A cysteine sits on a strand of the GCN5-related N-acetyltransferase from Haliscomenobacter, near an isoleucine and a tryptophan, on a surface that mixes greasy and charged side chains. This protein, possibly one domain of a larger one, was the target for a 113-residue nanobody.

The target: MIRIERVFPKDILTLQKVVKETYLPYFRYLWHDEGKAYLAAMNDLFVLNQHLQNPFNQYYFACNEQGEILGYLKIILFAPVPEEDLPLALCIDKLYLYEAARGKGIGKALMNFAETKAREEDPQINCLWLRVMDSNPYNLDFYAKHGFNVLHKRWLDLPQMKEEYRGILTMVKKI

The starting nanobody: QVQLQESGGGLVQPGGSLRLSCAASGTTIKDHFMGWYRQAPGKERELVASIELFGGKLYAESVEGRFTISRDNVKNTLYLQMNSLKPEDTAMYYCRDFWDGSWGQGTQVTVSS

Predicted structure:
């Protein structure tokens, strides 16, 4: 049994630790610098604090019965799908698990939580969307099996990222 | 090597508007995580607006609803539209590329009657 708990500003140092620990082991290979610039940018305390103070940026920990953190979810409410006229959407911005938590249905539980959150927030929210690297067939297959369809693809213009990994897909699930 | 050049600062009366520009060279800034900071005399630099990897925009509470960050990929330029300016907005404004830690030299904004 897992619990999904909202992260608040008081938890910011724990969040910073979890973000680093769930990202680097699995995604450092995307970057020429092994993810150093990514973490310096995305895991900066000022940036995390701004996220936590915005009521539409919501972080959640997935926890086991012992209170151990298994992974986290970040959602953005009322985040329009890029390049589309779909203003009432929820973005699944980040969904990361520790390795020991993979393959145990926790990712599905976080996805279902995000969908439920969208419905509870505003019944006019009619889709979920996310981005996934085109070079990550496991994650692409995971989201496809959960009802997401590729909407469009583009190339990231990020010289810090290895060239072969710069393709990114926007996927949408209508709800 | 990324180089950032801010412009568009100046003296303006309370309630006025300014648009700051940050021209980038040495890289394209499309998809870069970038932000605008400001520093008033005797205070630490504070982040006032950012545009994240994938386009999400965040604002400090003190400027929410008044400032708008945007990016023009053709001109390779980051913007900060500042409306309803207050004396408290008086500061040196800096553009930053979070990816390599680059800062511009800054542009002064002074709001006074």
């Amino acid at each position: 049994m897992i619990r999904i708990e909202r992260v608040f500003p008081k938890d910011i140092l724990t969040l910073q630790k979890v973000v680093k620990e769930t990202y680097l082991p699995y995604f450092r290979y995307l970057w020429h610098d092994e993810g150093k610039a990514y973490l310096a940018a995305m895991n900066d305390l000022f940036v995390l604090n701004q996220h936590l103070q915005n009521p539409f940026n919501q972080y959640y920990f997935a926890c086991n019965e012992q209170g151990e953190i298994l992974g986290y979810l970040k959602i953005i409410l009322f985040a329009p799908v890029p390049e589309e006229d779909l203003p009432l959407a929820l973005c699944i911005d980040k969904l990361y698990l520790y390795e020991a938590a993979r393959g145990k249905g926790i990712g599905k539980a976080l996805m279902n939580f995000a969908e439920t959150k969208a419905r509870e927030e505003d019944p006019q929210i009619n889709c979920l969307w996310l981005r996934v690297m085109d070079s990550n067939p496991y994650n692409l297959d995971f989201y496809a099996k959960h009802g997401f369809n590729v909407l469009h693809k583009r190339w990231l213009d990020l010289p810090q990222m290895k060239e072969e990994y710069r393709g990114i897909l926007t996927m949408v699930k209508k709800i | 090597q990324v180089q950032l050049q801010e412009s568009g600062g100046g003296l303006v009366q309370p309630g006025g508007s300014l648009r700051l520009s940050c021209a980038a060279s040495g890289t394209t800034i499309k998809d870069h995580f970038m932000g605008w900071y400001r520093q008033a005399p005797g205070k630490e630099r504070e982040l006032v607006a950012s545009i994240e990897l994938f386009g999400g925009k965040l604002y400090a509470e003190s400027v929410e609803g008044r400032f708008t960050i945007s990016r023009d990929n053709v001109k390779n330029t980051l913007y900060l539209q500042m409306n309803s300016l207050k004396p408290e907005d008086t500061a040196m404004y800096y553009c930053r590329d979070f990816w390599d830690g680059s800062w511009g030299q800054g542009t002064q904004v002074t709001v006074s009657s």

All structures and effects on binding here were computed, so they are presumably sensible guesses, but none was measured. Numbering runs sequentially along each chain, with no antibody scheme. Each step mutated the reference, meaning the best design so far. At first this was the starting nanobody, which had no reliable pose on the target.

The first step, p.Asp31Phe + p.Glu52Asp, was a predicted loss. It swapped an acid in CDR1 for an aromatic ring and shortened an acid in CDR2. Neither version docked convincingly, so contacts could not explain the difference.

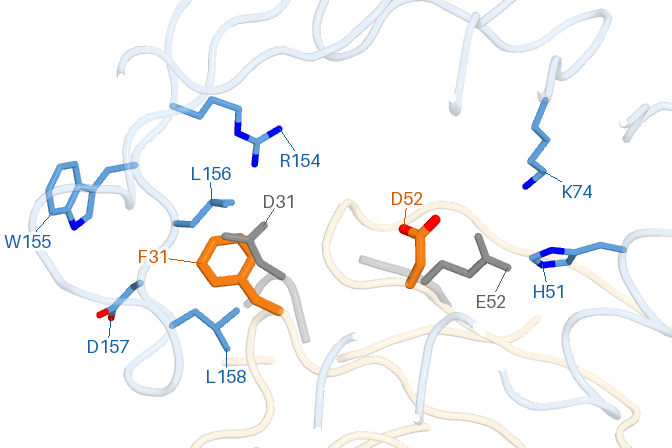
Close-up of p.Asp31Phe + p.Glu52Asp near target His51, Lys74 and Arg154, with old side chains gray, new ones orange and target residues blue. Dashes in these pictures mark polar contacts in a single prediction; the text counts only contacts that most of the models share.

On its own, p.Glu52Asp was also predicted to impair binding. It kept the negative charge and removed one carbon of reach, which might have mattered, but the pose remained uncertain.

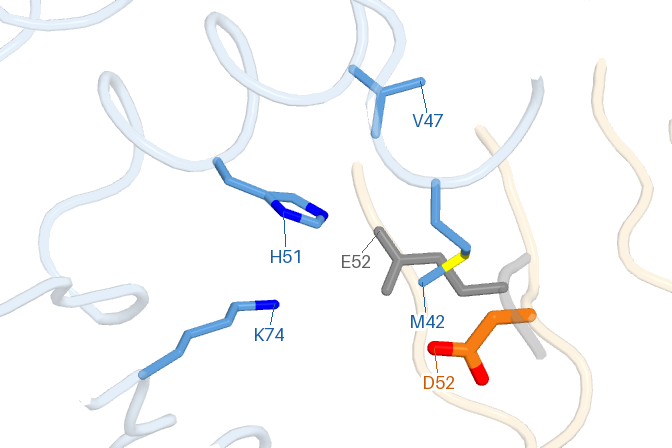
The p.Glu52Asp mutation with target Met42, Val47, His51 and Lys74.

With p.Thr28Arg, predicted binding stayed about level. A long, positive side chain in CDR1 gave the nanobody no definite placement, and the mutation was not kept.

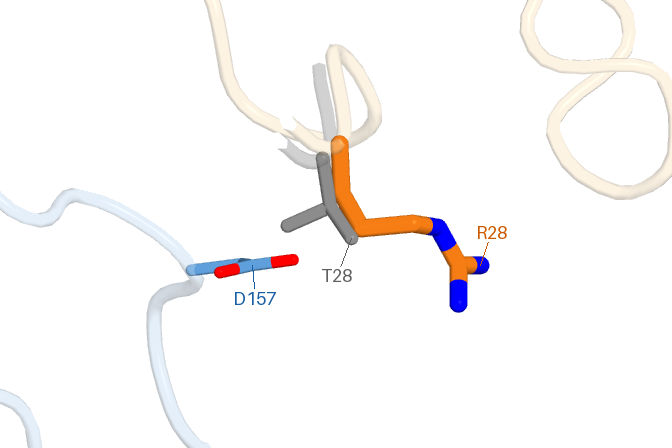
The p.Thr28Arg mutation with target Asp157.

The pair p.Asp31Phe + p.Phe33Tyr was expected to hurt. It added a ring at one CDR1 position and a hydroxyl at another, but no trustworthy interface emerged to show which was responsible.

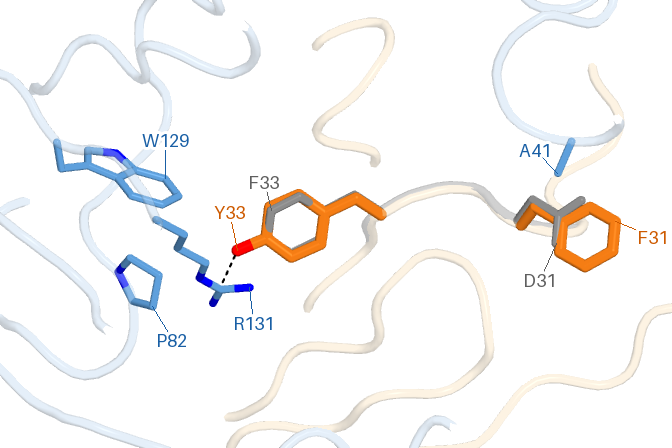
The p.Asp31Phe + p.Phe33Tyr pair with target Ala41, Trp129 and Arg131, the old binder overlaid on the new pose.

In CDR2, p.Glu52Asp + p.Phe54Leu gave a predicted loss, again without a settled pose. The shorter acid had already fared poorly alone, so little could be learned about trading the ring for leucine.

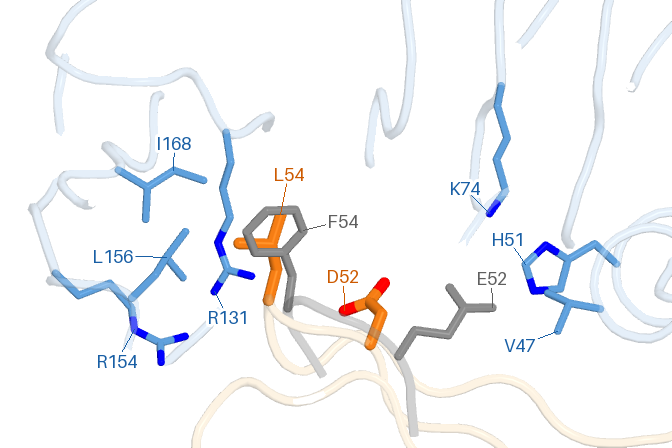
The p.Glu52Asp + p.Phe54Leu pair with target His51, Arg131, Leu156 and Ile168.

Next came p.Phe33Leu + p.Phe54Lys, which was predicted to impair binding. Two loop aromatics gave way to a smaller hydrophobe and a flexible positive side chain. Docking stayed ambiguous, and the starting design remained the reference.

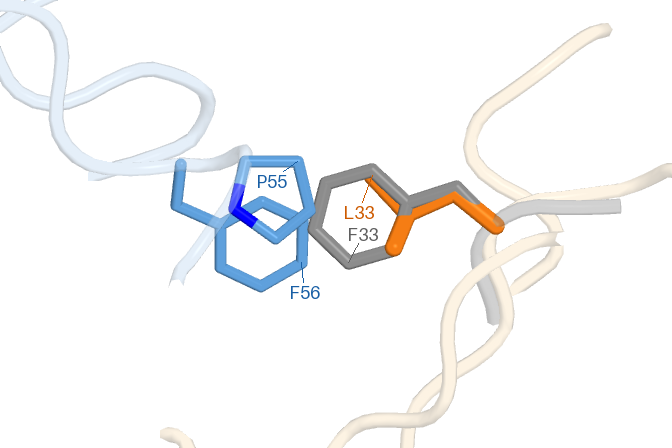
The p.Phe33Leu mutation with target Pro55 and Phe56, the old binder overlaid on the new pose.

The combination p.Phe33Arg + p.Gly56Pro brought a large predicted gain and became the reference. The nanobody now had a well-defined pose. Its Arg33, in CDR1, lay against target Met42 and hydrogen bonded to His51 and the backbone of Ala41. Arginine can pack with its carbon stem while donating hydrogen bonds from its tip, which phenylalanine cannot do.

In CDR2, the new Pro56 nestled against the target's Ile76, Cys91 and Trp129. Proline offered this hydrophobic patch a compact ring where glycine had no side chain, and it may also have stiffened the loop. Because the mutations arrived together, neither could claim the gain alone.

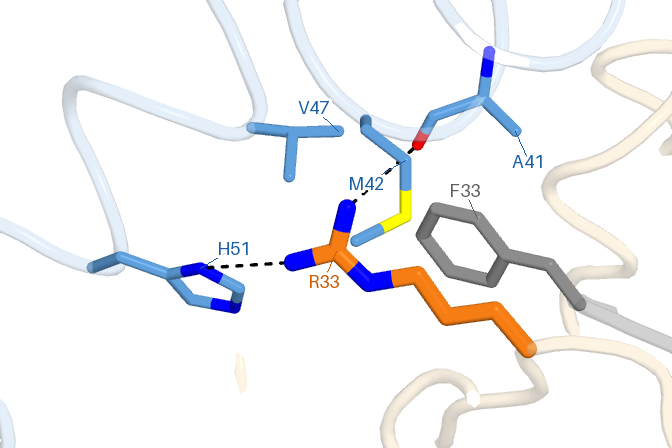
The p.Phe33Arg mutation with target Ala41, Met42, Val47 and His51.

Then p.Asp31Phe + p.Arg33Trp was expected to hurt badly, and the pose became unreliable again. In the reference, binder Asp31 had formed a salt bridge with target Arg154, hydrogen bonded to the backbone of Asp157 and touched Leu156 and Leu158. Phenylalanine could supply neither polar interaction, and tryptophan was a bulky, rigid substitute for Arg33. The loss of polar anchors was a plausible cause, though the two mutations could not be separated.

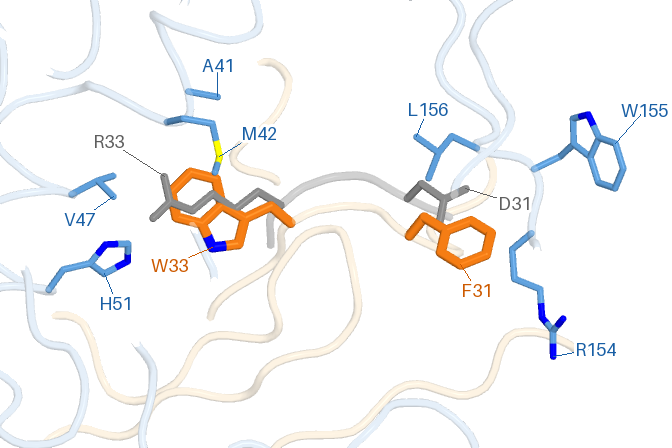
The p.Asp31Phe + p.Arg33Trp pair with target Ala41, Met42, His51 and Arg154.

The CDR2 mutation p.Ser50Gly made little predicted difference. The serine had only grazed target His51, and glycine made no consistent contact, suggesting that this side chain contributed little. The reference kept its serine.

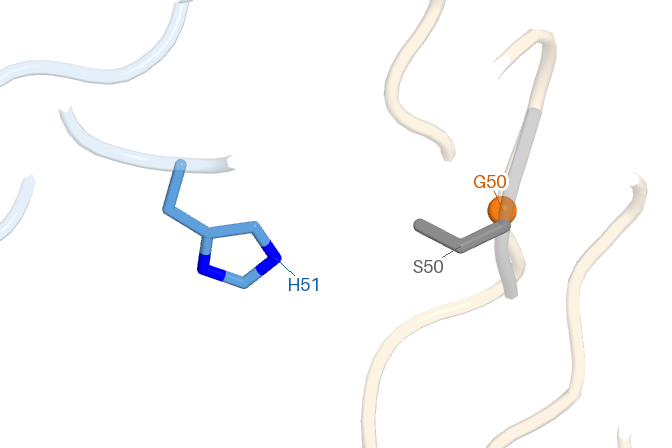
The p.Ser50Gly mutation with target His51.

A large predicted loss followed p.Pro56Leu + p.Leu58Thr, and the nanobody no longer docked with any certainty. Its Pro56 had fitted the patch around target Cys91, while its Leu58 had rested on His51, Asn54 and Asn57. Leucine at 56 remained hydrophobic but lacked proline's shape and backbone restraint, and threonine at 58 was shorter and more polar. Either could have unsettled CDR2.

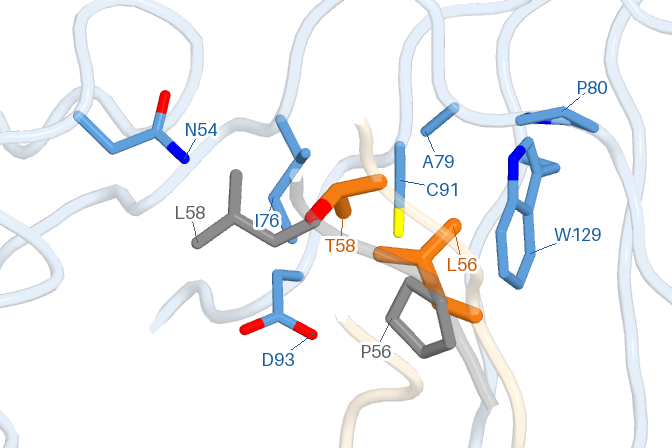
The p.Pro56Leu + p.Leu58Thr pair with target Asn54, Ile76, Cys91 and Trp129.

The single mutation p.Leu58Val was predicted to impair binding severely. Valine gave up leucine's contacts with target His51, Asn54 and Asn57 and touched only Ile76. It is shorter and branches right beside the backbone, so the position seemed to need leucine's reach and shape as well as a nonpolar side chain.

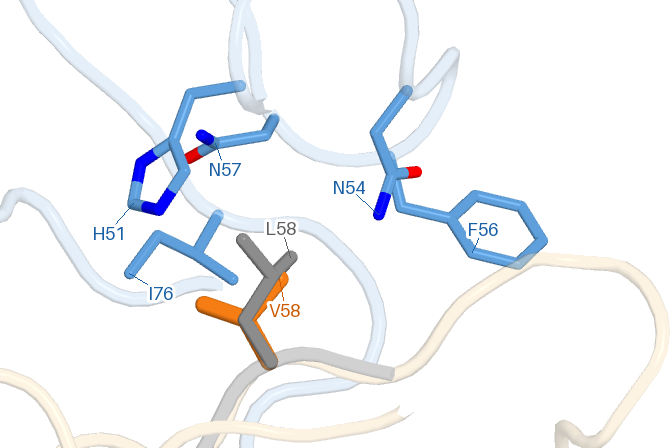
The p.Leu58Val mutation with target His51, Asn54, Asn57 and Ile76.

The step p.Lys30Ser + p.Leu53Glu produced a predicted gain, and both mutations were carried forward. In CDR1, Lys30 had touched target Asp157 but placed its positive charge near Arg154. Serine removed that repulsion and hydrogen bonded to Asp157. In CDR2, Leu53 had packed against target Tyr38 and Met42, whereas glutamate kept the Met42 contact and formed a salt bridge with Lys94.

Either change could have accounted for the gain. It came even though binder Arg33 and Leu58 lost touch with target His51, and binder Trp103 with target Phe46.

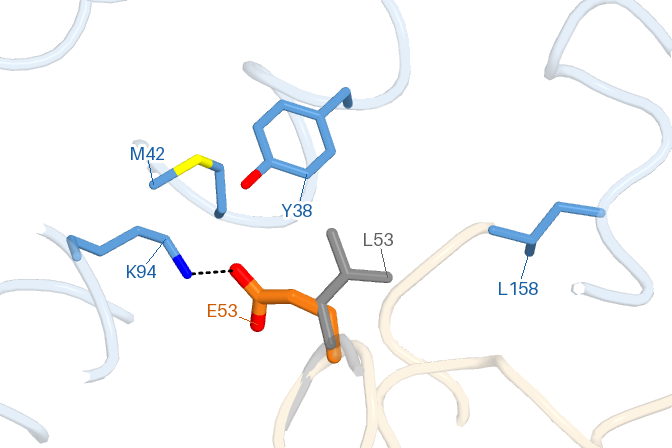
The p.Leu53Glu mutation with target Tyr38, Met42 and Lys94.

In CDR3, p.Phe98Asn was expected to help and entered the reference. Both the old and new side chains touched target Val47, so the local contact did not explain the result. Elsewhere, binder Arg96 gained a salt bridge with target Asp44, binder Arg33 reached target Val47, and framework Leu47 met target Gln50. Removing the bulky ring may have let the nanobody settle closer to these helical turns.

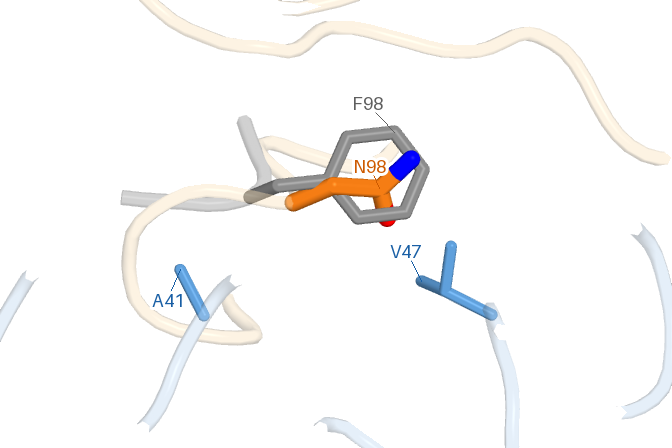
The p.Phe98Asn mutation with target Ala41 and Val47.

For p.Asp31Ile + p.Leu58Asn, the outcome was a large predicted loss. Binder Ile31 retained only the contact with target Leu158, giving up the Arg154 salt bridge, the backbone hydrogen bond and the packing on Leu156. Binder Asn58 hydrogen bonded to target Asn57 and touched Ile76, but lost leucine's packing on Asn54, Phe56 and Asn57.

Binder Arg33 also came away from target Ala41 and Met42, and binder Glu52 ended up near the like charge of target Asp93. The new hydrogen bond at 58 apparently could not offset so much disruption, although the blame could not be divided between the mutations.

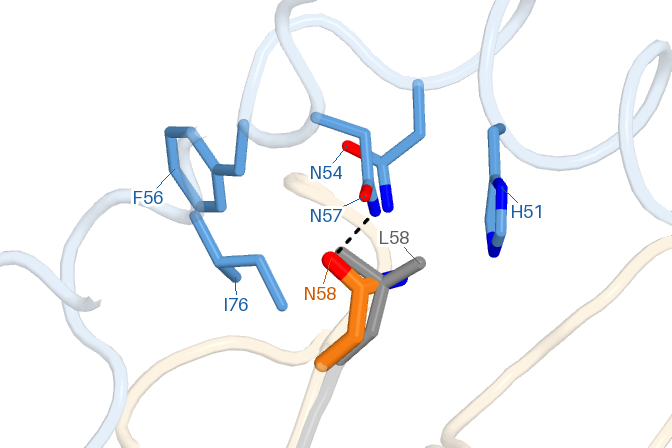
The p.Leu58Asn mutation with target Asn54, Phe56, Asn57 and Ile76.

The reversion p.Glu53Leu left predicted binding roughly unchanged, so glutamate stayed. Its salt bridge with target Lys94 had come with an unfavorable neighbor, the negative Asp93. Leucine gave up both, kept Met42 and regained Tyr38, which binder Phe54 stopped touching. These trades seemed to cancel. The result also suggested that Ser30 had supplied the earlier paired gain, though position 98 had changed in between.

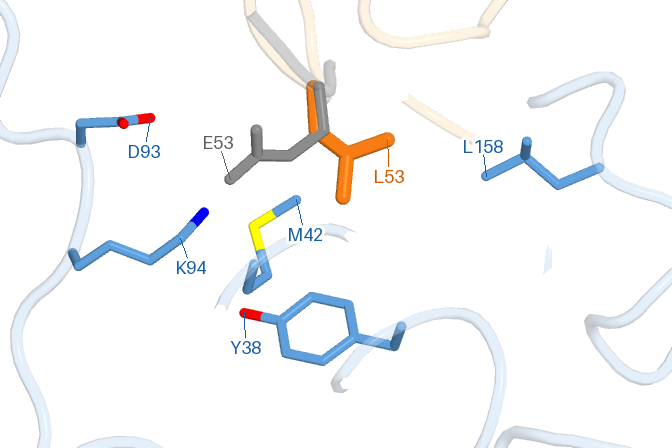
The p.Glu53Leu mutation with target Tyr38, Met42, Asp93 and Lys94.

The step p.Asp31Glu + p.Tyr59His was predicted to be about neutral and was not adopted. Binder Glu31 preserved the salt bridge to target Arg154, the hydrogen bond to the Asp157 backbone and the packing on both leucines, so either acid appeared to fit. Binder residue 59, in CDR2, bonded to target Asn54 through its backbone, which probably explained why a different ring was tolerated.

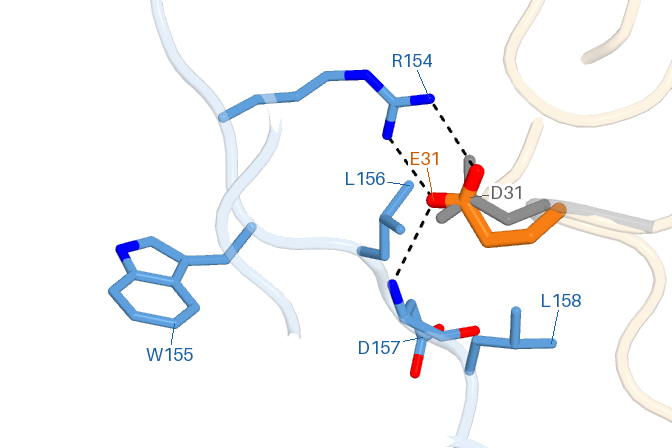
The p.Asp31Glu mutation with target Arg154, Leu156, Asp157 and Leu158.

The CDR2 pair p.Glu52His + p.Phe54Tyr was expected to hurt greatly, and it left no dependable pose. Binder Glu52 had hydrogen bonded to target His51. Binder Phe54 had packed among target Tyr38, Leu156 and Ile168, with a backbone hydrogen bond to Arg131. Histidine changed the charge and shape at 52, while tyrosine added a hydroxyl in largely hydrophobic surroundings. Either might have been enough to dislodge the loop.

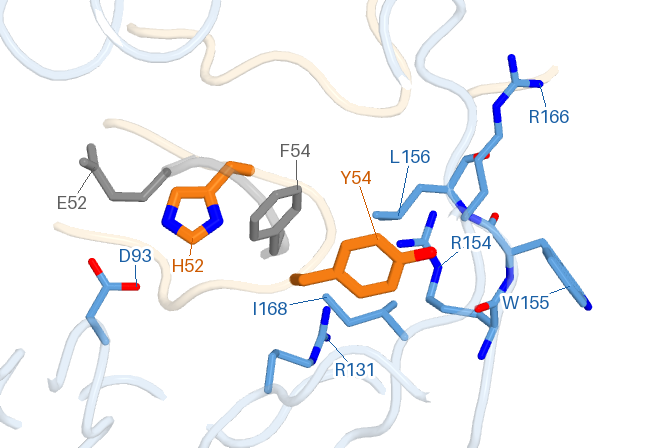
The p.Glu52His + p.Phe54Tyr pair with target Arg131, Leu156 and Ile168, the variant overlaid on the earlier design's pose.

The best design overall carried p.Lys30Ser + p.Phe33Arg + p.Leu53Glu + p.Gly56Pro + p.Phe98Asn. It had a confidently modelled interface and a large predicted gain over the start.

Its sequence: QVQLQESGGGLVQPGGSLRLSCAASGTTISDHRMGWYRQAPGKERELVASIEEFGPKLYAESVEGRFTISRDNVKNTLYLQMNSLKPEDTAMYYCRDNWDGSWGQGTQVTVSS

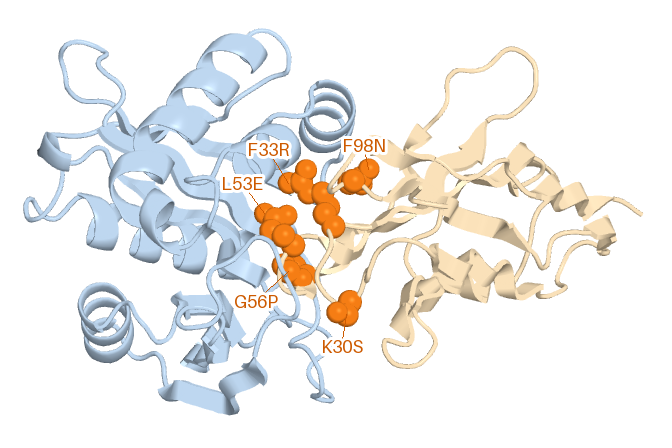
The final complex, with the target pale blue, the binder pale orange and side chains that differ from the start as orange spheres.

For this target, the predictions favored a polar CDR1. That meant an acid at binder position 31 facing target Arg154, a small neutral hydrogen bonder at 30 beside Asp157, and arginine at 33 spanning Ala41, Met42 and Val47. In CDR2 they favored close hydrophobic fit, with Phe54 against target Tyr38, Leu156 and Ile168, Pro56 on the Cys91 patch, and Leu58 along target Asn54, Phe56 and Asn57. Binder Glu52 added a hydrogen bond to target His51. Support for positions 31, 33, 54 and 56 came only from paired mutations, while that for Leu58 was direct.

Around CDR3, asparagine was preferred to phenylalanine at 98, with binder Arg96 pairing with target Asp44 and binder Trp99 lying against target Trp31, Tyr38, Leu158 and Gln160. Binder positions 50, 53 and 59 tolerated the alternatives tried. The predictions argued against a positive charge beside target Arg154, hydrophobic replacements for the acid at 31, aromatic bulk at 33 or 98, and anything shorter than leucine at 58.